Side-chain substitutions in a minibinder for ribosomal protein bS6

The site on bS6, a protein of the bacterial small ribosomal subunit, mixes nonpolar side chains with acidic and basic ones. A binder must cover the former without stranding charges in the interface. All structures and binding outcomes described here came from computation, not measurement.

Target sequence: MLREYDFTIITKGDLVESEHHKVLQGYENLMTIKGGEILKRDDWGSKRLAYPIGKSFRGNYVNYDFVGAPDSVAEMERLMRIDDNVLRYLVVRMDEESDGAIDVSARKAELAKQDREAKEAEMKRRKE

Starting 64-residue binder: SKRRYSVEFGDYRARIEVDLDTLEVTALDPLTGPEPEEFPAALVVVDADGNRRRVEFLLVVEAR

The two are predicted to dock like this:
């Protein structure tokens, strides 16, 4: 049974681009097995951490909205716990269910619309 | 209006509640472990006005 998740992964800030891509691709592959689908990926970029994690003072934040199988998410979490390139992660399972099965196309369209509206509103409010 | 989420981070599972008017995040259960820990976290919500908001917060595990 597929569920919708909000997922944030923070990787070491000093990874070269090819290694960063490889780490993310591994987890993206897991998100998409058994009929899963990434609805939205949002690269938040390199950010200074509020406090260092290990020897890292910066992390690369990526946020996903995806539909996936719970056992695939459990495997992702298991791997992230032991992956030296992952500083932190957060998986949020959406507790609200739609009135039926998840309509992936409708969810993607709604997320895209919300993203456009948020960007337009932010541009409008920059003069505050 | 408030929205509840089940979250998993590190070896912990918790429920959180987000106030869609103020964007404050509250743990619904005590978070304790063998030593104190802090987890920087973020999620995306749709606020009470319908705007997509990025909420950054810190999950704190207290020593028992």

The starting binder, which had no reliably predicted pose, was the first lead. Each mutant was built on the current lead and compared with it. All substitutions were in the binder.

The first mutant carried A41→H and L43→M in strand 4, where no contacts could yet be assigned. With these adopted, the binder was predicted to hold the target more loosely. Its placement remained uncertain, leaving no structural explanation.

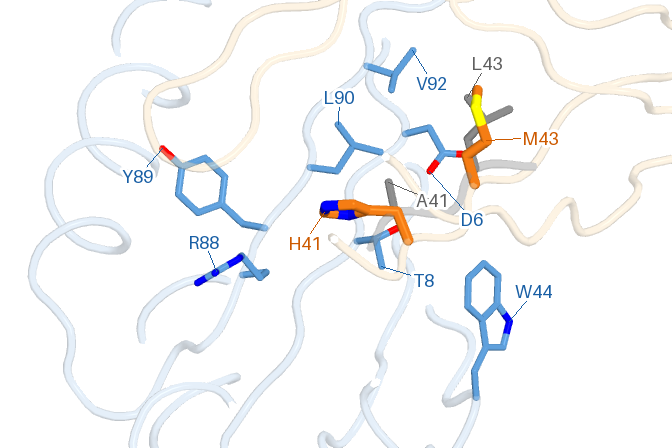
L43→M and A41→H near target W44, L90 and V92, with old side chains gray, new ones orange and target residues blue. Throughout, dashed lines are the polar contacts of just the one model drawn; the discussion ignores those that don't recur across predictions.

Y5→F and S6→P in strand 1 were combined with F39→H and A42→S in strand 4, again without known contacts. Predicted affinity was higher, and this mutant became the lead. A defined pose emerged: F5 lay against target V92 and M94, P6 grazed target V91 to R93, and S42 met target W44. H39 touched target I10 and hydrogen-bonded to target Y61. Phenylalanine plausibly suited its nonpolar neighbours better than tyrosine, although no substitution was isolated.

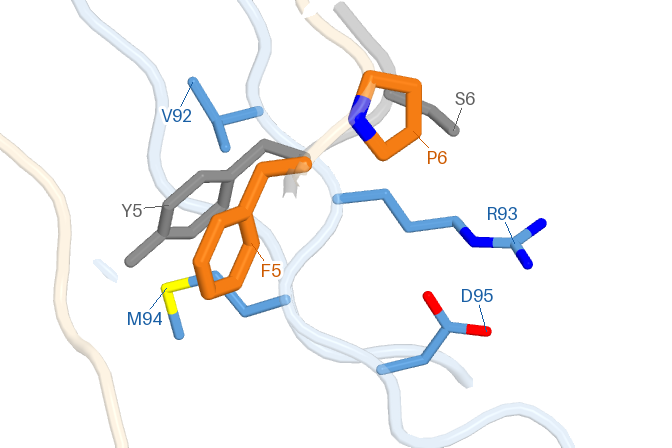
S6→P and Y5→F beside target V92, R93 and M94.

Next came E8→Y, F9→E, R52→F and R53→S. E8 had sat near the like-charged target E77 and bonded to the target V91 backbone, while F9 contacted target R88 and L90. In strand 5, R52 had formed salt bridges with target E4, D65 and E110, close to target R107; R53 had no steady partner. The set was a large predicted loss for binding. The pose became indeterminate, perhaps partly because glutamate put a charge beside target L90.

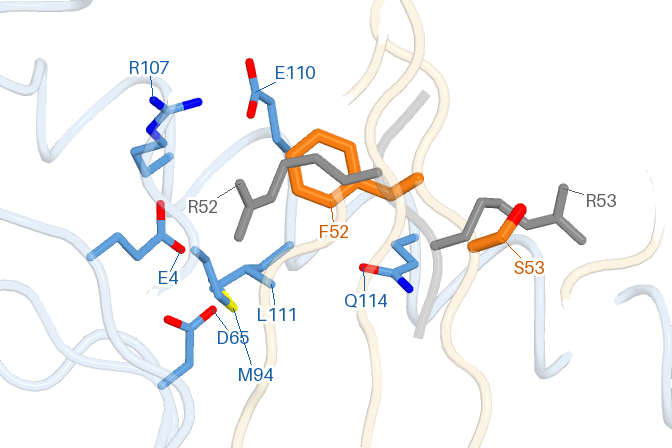
R52→F and R53→S, overlaid on the lead's pose, near target E4, D65 and E110.

F5→Y, R13→E, E37→A and R52→Y altered the contact with target V92 and M94, an arginine near target R81, a salt bridge to target R88 and the R52 bridges, respectively. This mutant was expected to bind far less tightly than the current lead. No dependable pose remained, possibly reflecting the lost ion pairs or the restored hydroxyl.

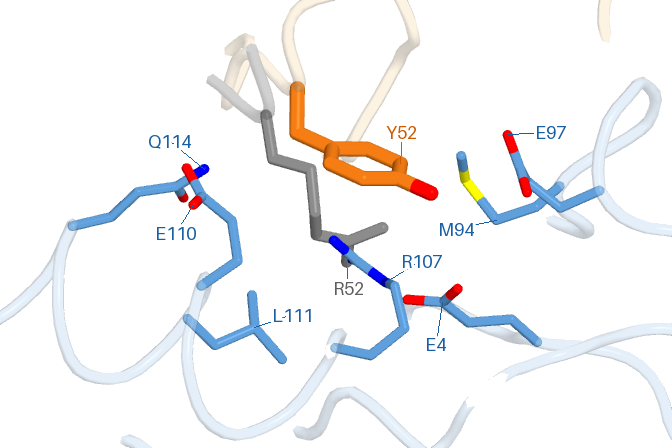
R52→Y near target E4, R107 and E110.

F9→M and R52→V replaced the ring against target R88 and L90 and the triply bridged arginine. The modelled association was stronger, and both were carried forward. M9 touched only target R88, and V52 rested against target R107 and E110. Binder R54 gained a bridge to target D42, while binder G10 lost a backbone bond to target Y89. The R52 bridges were thus dispensable, and relief of repulsion from target R107 may have helped.

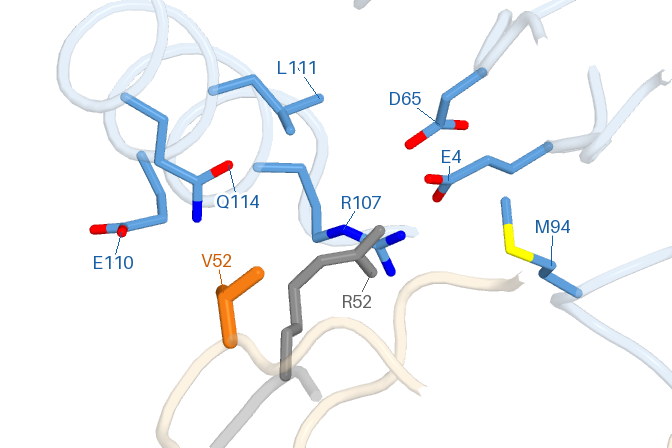
R52→V near target D65, R107 and E110.

R3→E and G10→D changed an arginine hydrogen-bonded to the target M94 backbone and a loop glycine whose backbone bonded to target R81. The mutant fell far short of the current lead in predicted binding. The pose shifted, pairing E3 with target R88 and D10 with target R107, while the M9 contact and R54 bridge disappeared. The new ion pairs apparently could not compensate.

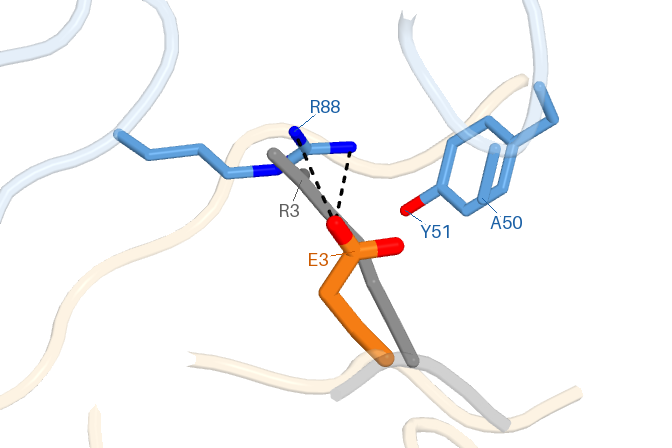
R3→E, with the binders superimposed, near target A50, Y51 and R88.

E8→R and R53→M replaced the glutamate near target E77 and an arginine lacking steady contacts. Once these were adopted, predicted binding tightened, giving a new lead. R8 bridged to target E77 and kept the backbone bond to target V91. Binder R3 gained contact with target E96, and binder V44 with target L111 and Q114, although the S42 contact and R54 bridge were lost. Because M53 also lacked a partner, turning repulsion into attraction at position 8 was the likelier cause.

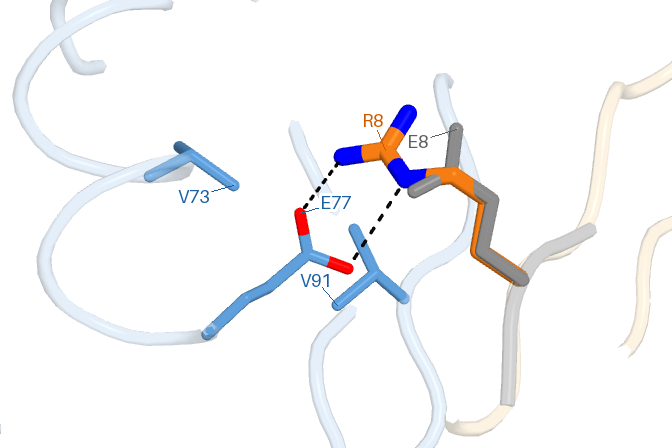
E8→R beside target V73, E77 and V91.

V7→A and M9→F altered strand 1 residues lying against target L90 and V92, and target R88, respectively. Computed affinity was much lower. In a shifted pose, A7 reached only target V92, F9 covered target R88 and L90, and binder R3 lost its hold on target M94 and E96. Alanine was probably too small to fill the valine's space.

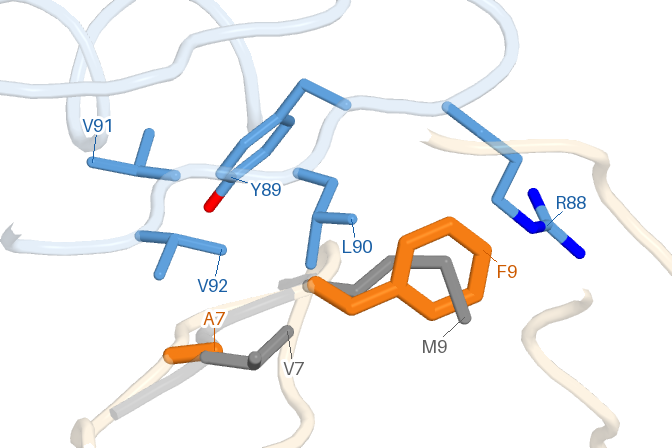
V7→A and M9→F beside target R88, L90 and V92.

M9→F was then paired with V52→R, replacing the contact with target R88 and a valine now against target E110 and K113. The pair was a major predicted loss. The binder moved, taking F9 to target D6, V92 and M94, and R52 to the backbone of target M80, R81 and V86. Both residues had served in an earlier lead, so their effects seemed to depend on context.

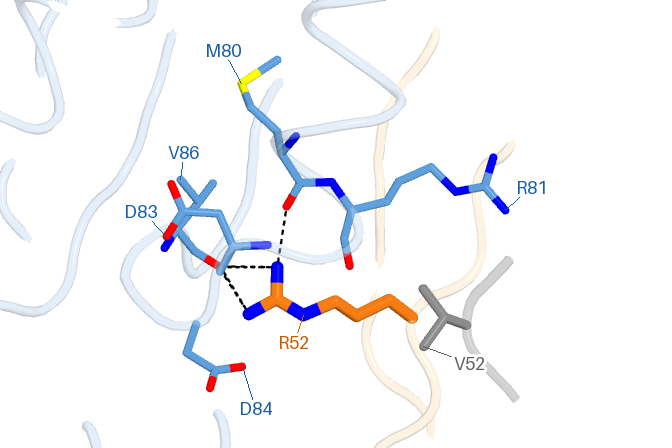
V52→R, with the binders superimposed, near target M80, R81 and V86.

P36→K, E38→M, V52→D and R54→N followed. P36 had touched target Y51, E38 target A50 and Y51, V52 target E110 and K113, and R54 target Q114. The mutant was expected to bind far more weakly. It could not be placed reliably; aspartate beside target E110 and loss of proline's rigidity were both possible causes.

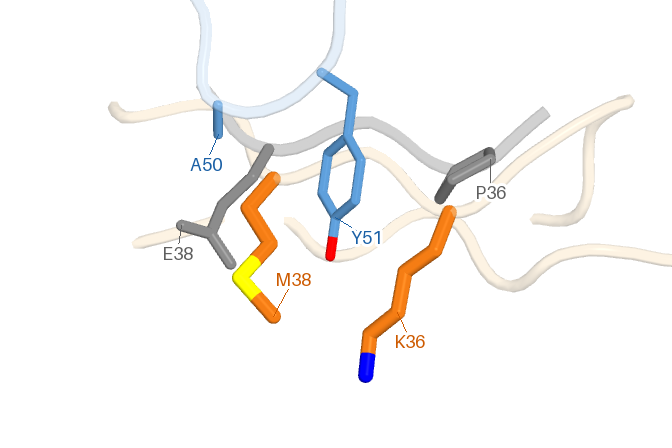
E38→M and P36→K, overlaid on the lead's pose, beside target A50 and Y51.

F5→Q, R8→V, G10→I and V44→E affected the contact with target V92 and M94, the bridge to target E77, the glycine bonded to target R81, and a valine against target L111 and Q114 whose backbone bonded to target R107. The modelled association was much weaker. No clear pose survived, plausibly because two nonpolar contacts turned polar as a salt bridge was removed.

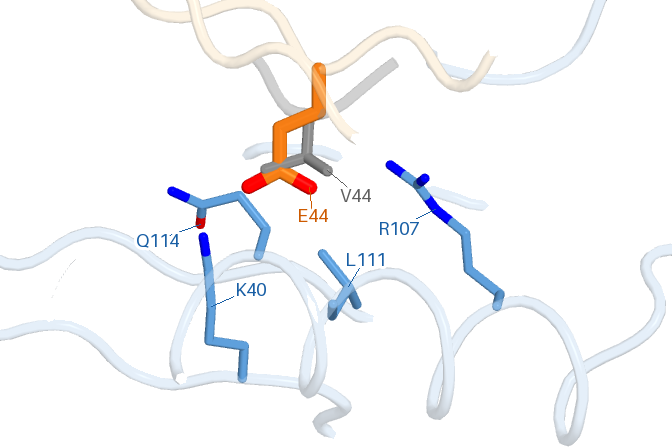
V44→E, overlaid on the lead's pose, near target R107, L111 and Q114.

V7→A and V52→R together replaced the valines against target L90 and V92 and target E110 and K113. This binder greatly underperformed the current lead in predicted binding. Its placement was unresolved. Every pairing of V7→A, M9→F and V52→R had now fared badly, suggesting that more than one was harmful.

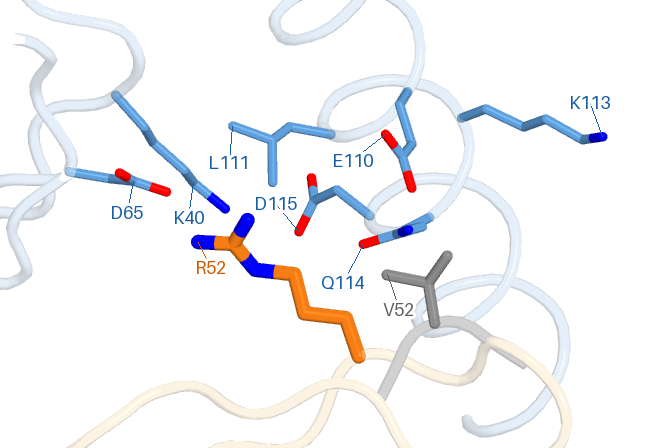
V52→R near target E110, K113 and Q114.

R8→T and V44→E changed the partner of target E77 and the valine against target L111 and Q114. With both adopted, predicted binding was far looser. The pose was again undefined. Threonine could not form the salt bridge, and glutamate probably suited the leucine contact poorly, but the effects were not separable.

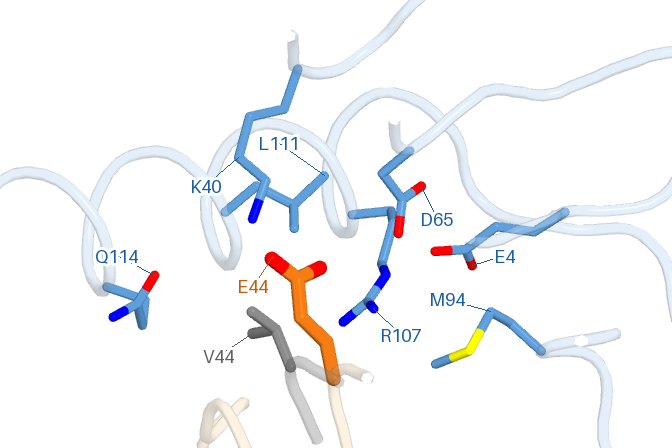
V44→E, overlaid on the lead's pose, near target K40, R107 and L111.

P40→L and R54→T replaced a proline against target K47 and Y61 and an arginine touching target Q114. Predicted affinity dropped sharply. No credible pose was found; the compact, rigid proline may have helped shape strand 4.

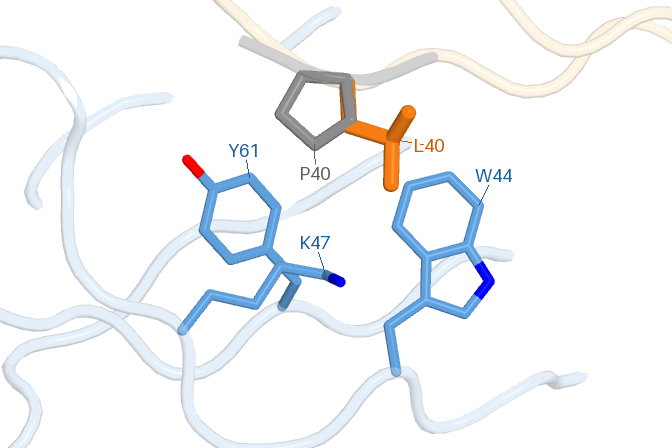
P40→L, overlaid on the lead's pose, near target W44, K47 and Y61.

R8→N, R13→V, E37→K and V44→L changed the bridge to target E77, the arginine near target R81, the bridge to target R88 and the contact with target L111 and Q114. The set was a large predicted loss. The binder docked differently, with N8 bonded to target D6 and N63, V13 against target W44, K37 brushing target E96, and L44 pairing with the target Y89 backbone. Losing two salt bridges probably disfavored the former arrangement.

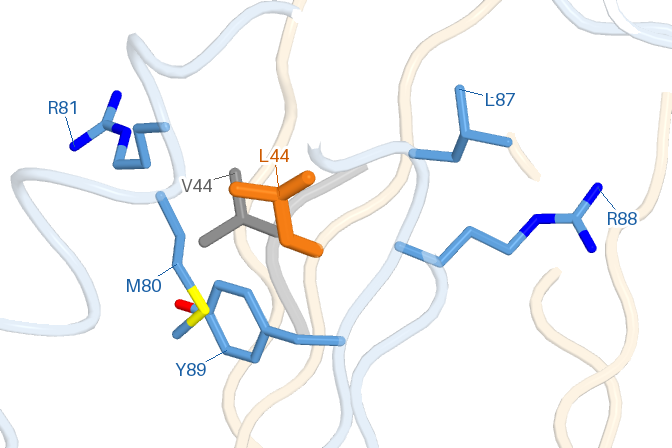
V44→L, with the binders superimposed, near target R81, R88 and Y89.

P6→T, D11→Y, L43→I and V46→I were also combined. P6 had paired with the target R93 backbone, D11 had bridged to target R81, L43 had touched target D6, V92 and M94, and V46 had touched target E110. The mutant was expected to bind less tightly. T6 made only glancing contacts, Y11 hydrogen-bonded to target R81, I43 lost target M94, and I46 moved to target R107. Binder R3 also lost its bridge to target E96. Added contacts with target W44, L90 and V91 apparently did not offset the lost polar interactions.

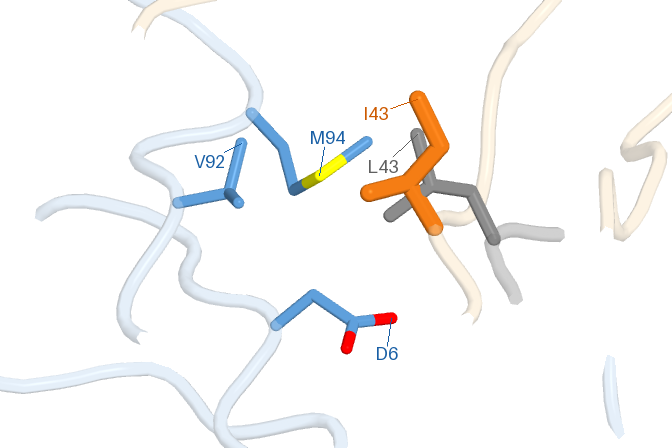
L43→I beside target D6, V92 and M94.

The best design therefore carried Y5→F, S6→P, E8→R, F9→M, F39→H, A42→S, R52→V and R53→M. It had a confidently modelled interface and far better predicted binding than the starting binder.

Final sequence: SKRRFPVRMGDYRARIEVDLDTLEVTALDPLTGPEPEEHPASLVVVDADGNVMRVEFLLVVEAR

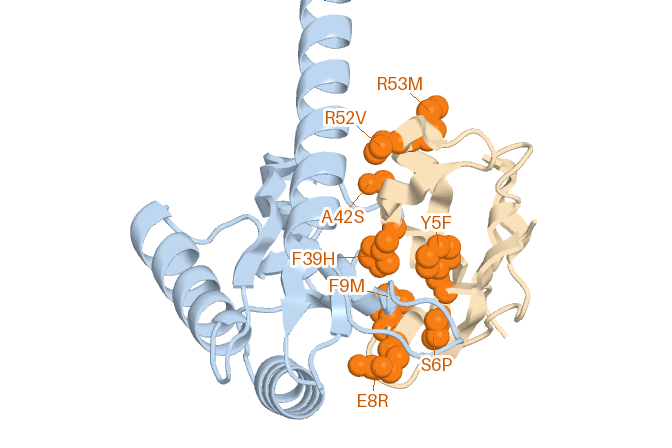
The final complex, with the target pale blue, the binder pale orange and side chains that differ from the start as orange spheres.

Although no substitution was tested alone, the predictions favored a binder strand paired with the backbone of target V91 and R93 through positions 8 and 6. Nonpolar F5, V7, L43 and L59 covered target L90, V92 and M94, and M9 lay against target R88. Around this core, they favored arginines at 3 and 8 for target E96 and E77, and acids at 11 and 37 for target R81 and R88. Glycine at 10, H39 and P40 against target Y61, and valines at 44, 46 and 52 along the target helix bearing E110 and L111 completed the preferred pattern. They disfavored combinations that shrank V7, put charges at 44 or 52, or removed the peripheral salt bridges, even when a displaced pose offered new ones.